The target is a DUF1554 domain-containing protein from Leptospira.

Target sequence: MLVALNTNIGCINKDHCKMYVTKSNAVLNVGISGLDNQCNSDENKPSGSGTYKAMVADGTNRNACTYANCATGGTSEHIDWVLKPNKEYRRADGTTVIGNTSVNGIFESDLTNEVLSVVTGTNFTITGLNANWTNSVNDCSNFSTTGANVAFGSHIEKTIANVITFGTTTCSSSRKLYCVEQ

Starting binder sequence: STKRARGTVRNLAKETATAMTVQVVLEDADERPVAQRKQRFTKADGVNLKLNDEVNVEVDVDVPDDAKPVEGFFMRVPGQPLLVVSNITLS

All structures and effects on binding described here are computed rather than measured, and they may be mistaken.

## Variant 1: T21I and R40D

Binder residues Thr21 and Arg40 lie on neighboring strands in the sequence, and neither keeps a contact with the target. The pair of substitutions is favored by the calculation and becomes the baseline. Ile21 and Asp40 also stay clear of the target. Elsewhere, binder Arg76 gains contact with target Thr165, while Leu12 and Leu82 loosen from target Asn130 and Ala131, respectively. The benefit is probably indirect and cannot be assigned to either substitution.

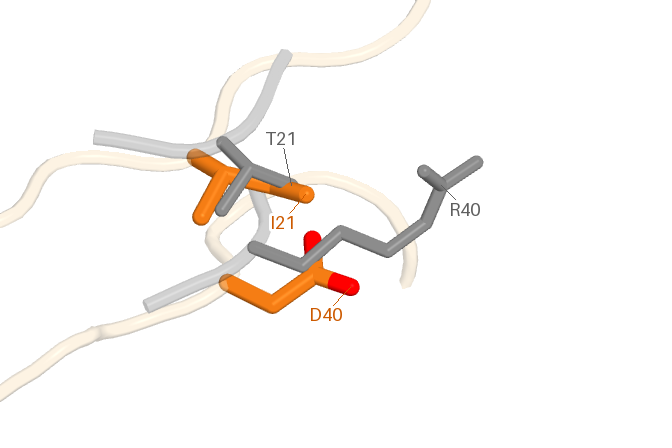
T21I and R40D have no target residue close enough to draw; close-ups show old side chains in gray, new ones in orange and target residues in blue. The close-ups each come from a single predicted structure, whose polar contacts are dashed; some don't hold up in repeat predictions, and the text doesn't count them.

## Variant 2: S1H

Ser1, at the binder's N-terminus, has no stable target contact. With histidine there, computed binding goes down. His1 makes no lasting contact either, so the interface offers no explanation.

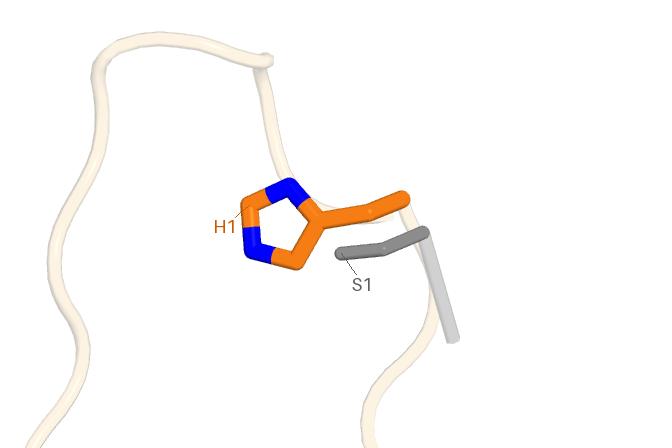
S1H, with no target residue in range.

## Variant 3: E27G

Binder Glu27 forms a salt bridge with target Arg175. Removing its side chain leaves predicted binding about the same, and the baseline stays. Gly27 loses the bridge, while binder Glu31 picks up contacts with target Asn25, Thr122 and Arg175. The bridge appears dispensable here.

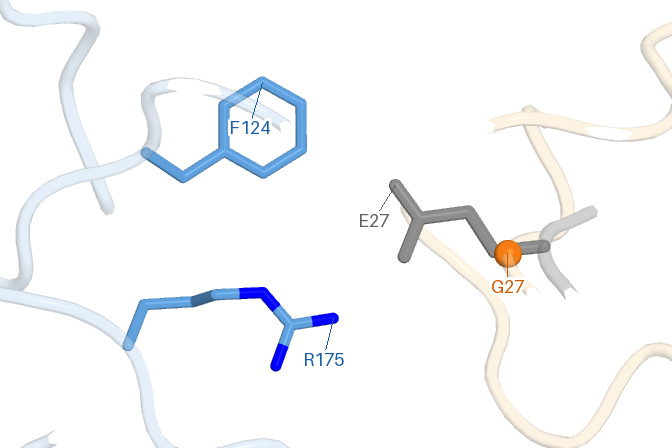
E27G beside target Phe124 and Arg175.

## Variant 4: L82I

Binder Leu82 rests against target Asn132 from a loop. The isoleucine variant is predicted to bind much more weakly. Ile82 touches both Ala131 and Asn132, so no contact is missing; branching closer to the backbone may suit this loop poorly.

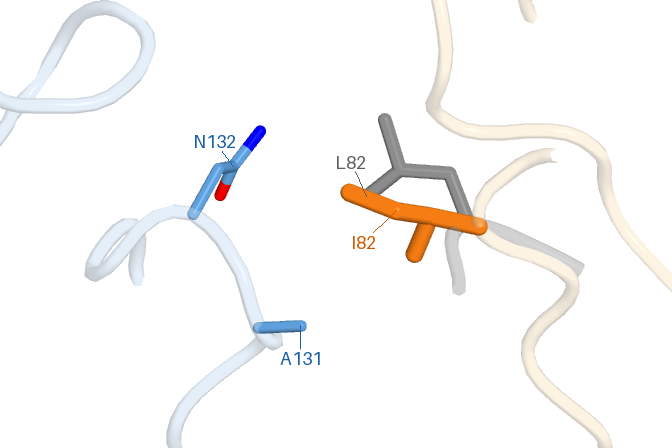
L82I beside target Ala131 and Asn132.

## Variant 5: V85D and S86E

The backbone of binder Val85 hydrogen-bonds to target Asn138, and Ser86 grazes target Asn138 and Asn149. The predicted effect is strongly negative. The calculation finds no reliable placement for this binder, so its contacts cannot be read. Adjacent carboxylates may be costly to desolvate or may disturb the strand, but their roles are not separated.

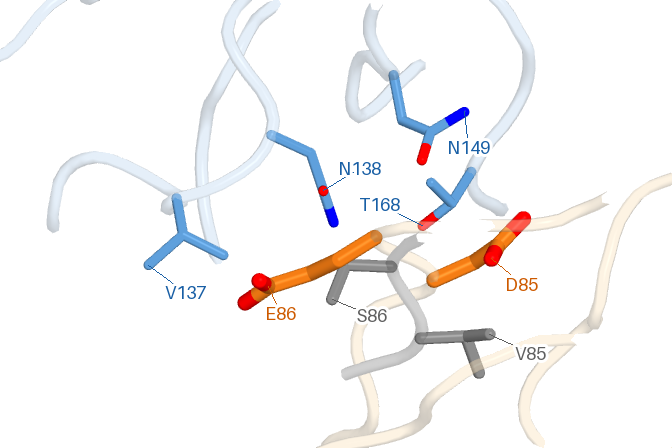
V85D and S86E laid onto the earlier pose, near target Val137, Asn138, Asn149 and Thr168.

## Variant 6: L12Y and S86A

Binder Leu12 only brushes target Asn130, and Ser86 lies lightly against target Asn138 and Asn149. This combination is disfavored by the calculation. Tyr12 reaches target Val137, Ala86 remains a marginal contact, and binder Gly72 gains a backbone hydrogen bond to target Thr169. The added contacts do not explain the decline, and either substitution could be responsible.

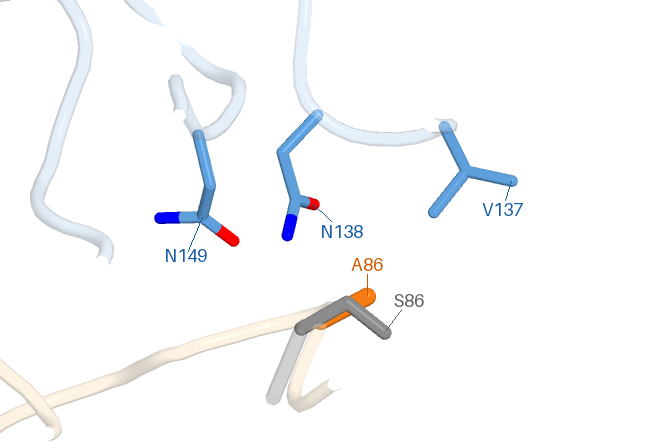
S86A near target Val137, Asn138 and Asn149.

## Variant 7: E27Q

Glutamine replaces binder Glu27, the partner of target Arg175, with a neutral group of similar shape. Computed binding falls. Gln27 only skims target Phe124 and Arg175. Since glycine is tolerated, losing the charge cannot be the whole reason; a long polar side chain may be a burden here unless it pairs strongly.

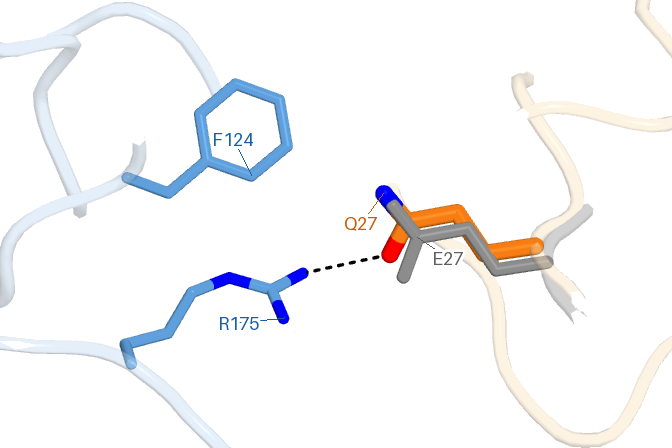
E27Q beside target Phe124 and Arg175.

## Variant 8: M75D

Binder Met75 lies against target Phe166, on a strand that hydrogen-bonds to the target's backbone. Aspartate is strongly disfavored by the calculation. Asp75 still meets Phe166, but a carboxylate is a poor partner for an aromatic face, and aspartate tends to destabilize strands. Either could account for the loss.

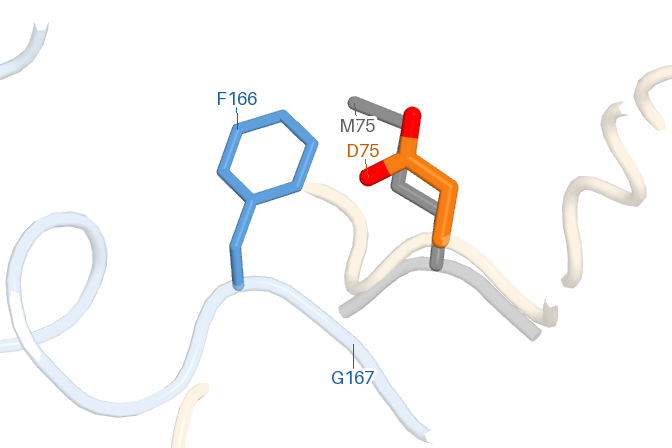
M75D beside target Phe166 and Gly167.

## Variant 9: L12W

Binder Leu12, in slight contact with target Asn130, is now changed alone. The tryptophan variant is predicted to bind more weakly. Like tyrosine, Trp12 settles against target Val137, which suggests that reaching this residue with a large ring brings no net benefit.

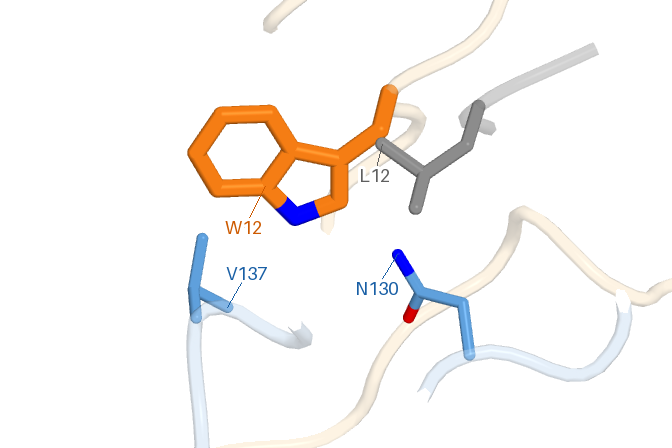
L12W near target Asn130 and Val137.

## Variant 10: T42V

Binder Thr42 sits in a loop without a persistent target contact. Exchanging its hydroxyl for a methyl group sends computed binding sharply up, and this variant becomes the baseline.

Val42 does not engage the target, yet the interface rearranges. Binder Leu12 returns to target Asn130, and Glu31 meets target Ser174. Binder Phe73 gives up its packing against target Phe124, Phe152 and Thr169 for a backbone hydrogen bond to Thr169, and its neighbor Phe74 now lies against the two target rings. Valine may act through the binder's fold, changing how this strand is presented.

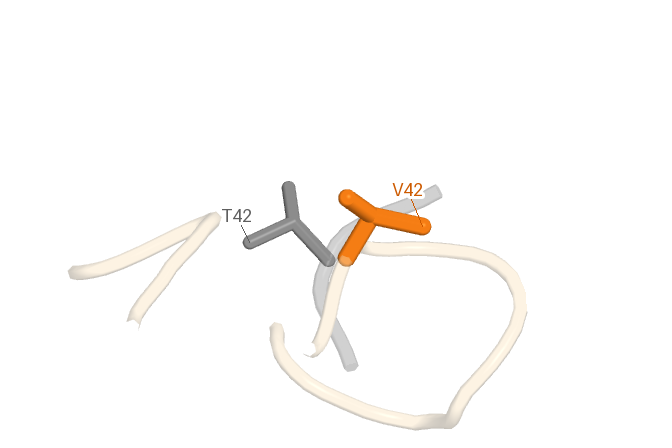
T42V, with no target residue in range.

## Variant 11: E31H

Binder Glu31 now hydrogen-bonds to target Asn25 and Ser174 and leans on Thr122 and Ser174. For histidine, the predicted effect is negative. His31 lies against target Gly121 and Thr122 without those hydrogen bonds. Binder Phe73 also takes back target Phe124 and Phe152 from Phe74, so the ring may cost binding by partly reversing the preceding rearrangement.

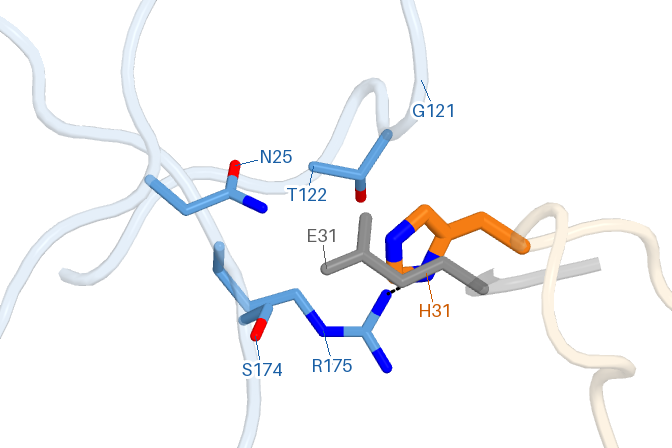
E31H among target Asn25, Gly121, Thr122, Ser174 and Arg175.

## Variant 12: G72P and F73H

Binder Gly72 and Phe73 make backbone hydrogen bonds to target Arg175 and Thr169, respectively. Computed binding drops steeply with the two substitutions. Pro72 bonds to Thr169 instead, while His73 contacts target Phe124, Phe152 and Thr169 and hydrogen-bonds to Thr169 and Arg175. Proline may distort the strand, or a polar ring may suit the aromatic patch poorly; this variant cannot distinguish them.

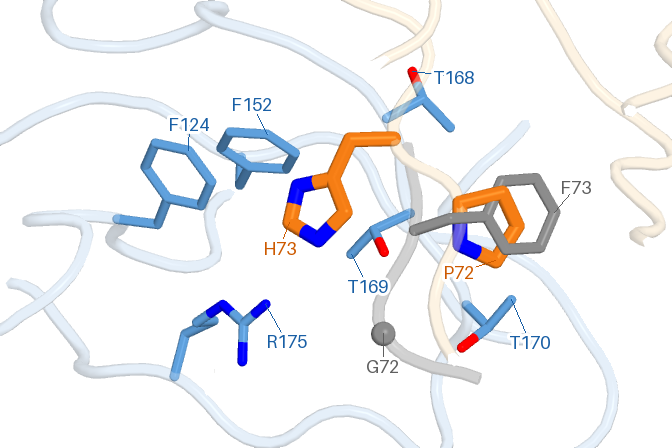
G72P and F73H, with the old binder laid onto the new pose, near target Phe124, Phe152, Thr168, Thr169, Thr170 and Arg175.

## Variant 13: E27Q with Val42 present

In the current baseline, binder Glu27 still pairs with target Arg175. This time the predicted effect of glutamine is strongly negative. Gln27 hydrogen-bonds to Arg175, and binder Glu31 and Glu71 both form salt bridges with it. However, the binder loses the Leu12, Glu31 and Phe73 contacts gained with Val42. The larger penalty may reflect that wider disturbance.

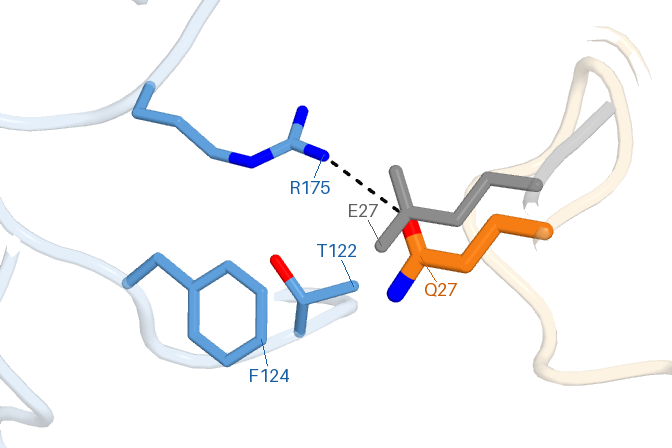
E27Q near target Thr122, Phe124 and Arg175.

## Variant 14: G79N

Binder Gly79 is a loop residue with no regular target partner. The asparagine variant is predicted to bind more tightly and becomes the baseline. Asn79 also stays off the target, but binder Glu31 gains a salt bridge with target Arg175 and Phe74 reaches target Phe166, while Ile88 loses its packing against target Asn149. A less flexible loop may help position the adjoining strand.

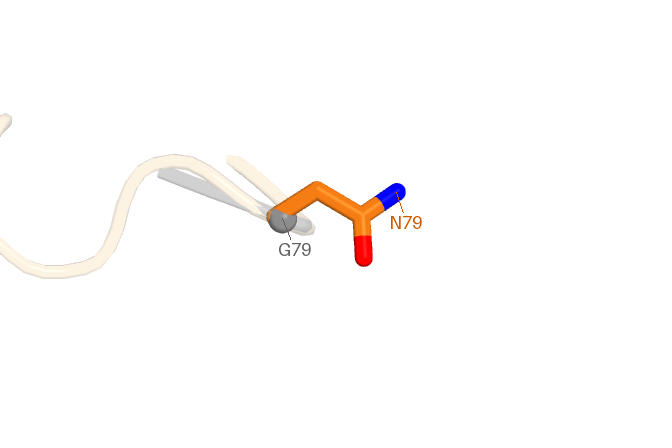
G79N, with no target residue in range.

## Variant 15: E27R and P81E

Binder Glu27 bridges to target Arg175, and Pro81 nestles against target Ala131 and Ala161. The calculation strongly disfavors this pair. Arg27 lies against target Phe124 but brings a positive charge close to Arg175, and Glu81 retains only Ala131. Charge repulsion and the loss of a compact nonpolar contact are both plausible causes.

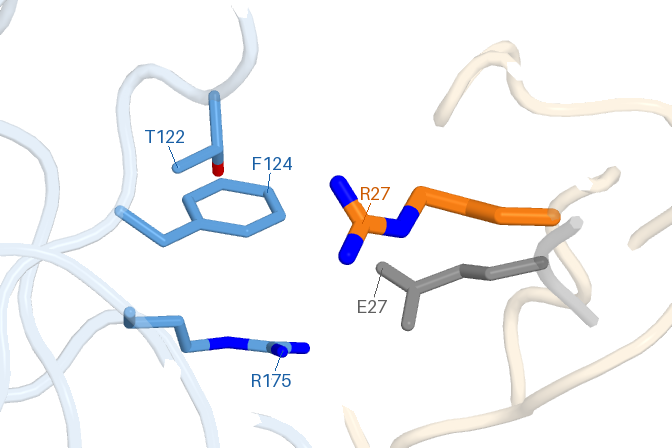
E27R near target Thr122, Phe124 and Arg175.

## Variant 16: E31K

Binder Glu31 touches target Ser174, hydrogen-bonds to its backbone and forms a salt bridge with target Arg175. Reversing the charge has essentially no predicted effect, so the baseline is retained. Lys31 lacks both polar interactions but lies along target Thr122 and Ser174. Given the histidine result, flexibility may matter more than charge here.

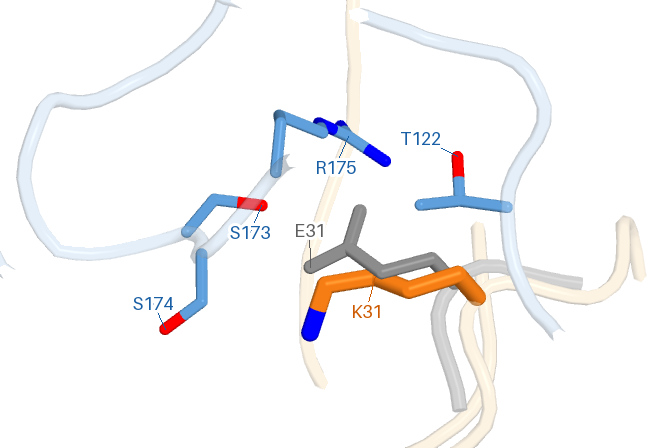
E31K near target Thr122, Ser173, Ser174 and Arg175.

## What the target wants from a binder

The best design is variant 14, which carries T21I, R40D, T42V and G79N. It is predicted to bind much more tightly than the starting design, with a confidently modelled interface.

Final binder sequence: STKRARGTVRNLAKETATAMIVQVVLEDADERPVAQRKQDFVKADGVNLKLNDEVNVEVDVDVPDDAKPVEGFFMRVPNQPLLVVSNITLS

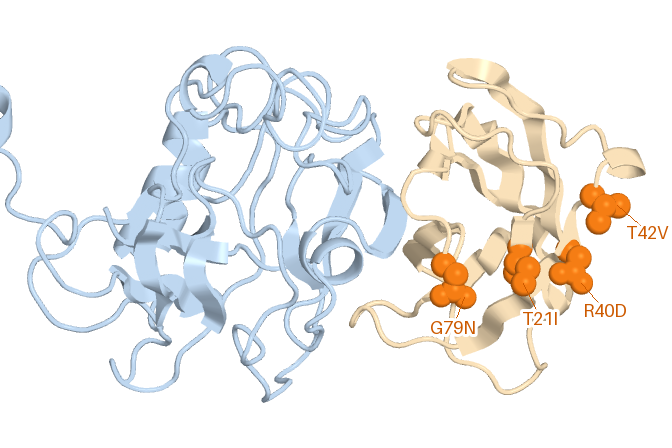
The final complex, with the target in pale blue, the binder in pale orange and side chains that differ from the start as orange spheres.

The predictions favor a binder strand, residues 73 to 76, hydrogen-bonded along target Phe166 to Thr169, with an aromatic side chain against target Phe124, Phe152 and Phe166. Phe74 fills that role in the final design. Backbone hydrogen bonds from binder Val85, Asn87 and Ile88 extend the interface to target Asn138, Thr168 and Asn149. Around this core, the calculation prefers methionine to aspartate at binder position 75, and leucine to isoleucine at 82 and to tryptophan at 12. Near target Arg175, it accepts glutamate or glycine at 27 and a flexible glutamate or lysine at 31.

The predictions also argue against Gln27, His31 and His1, and against the combinations Asp85 with Glu86, Tyr12 with Ala86, Pro72 with His73, and Arg27 with Glu81. Every retained substitution lies outside the contact surface, so the computed gains seem to come from preserving the binding residues and adjusting the scaffold that holds them, most markedly through Val42.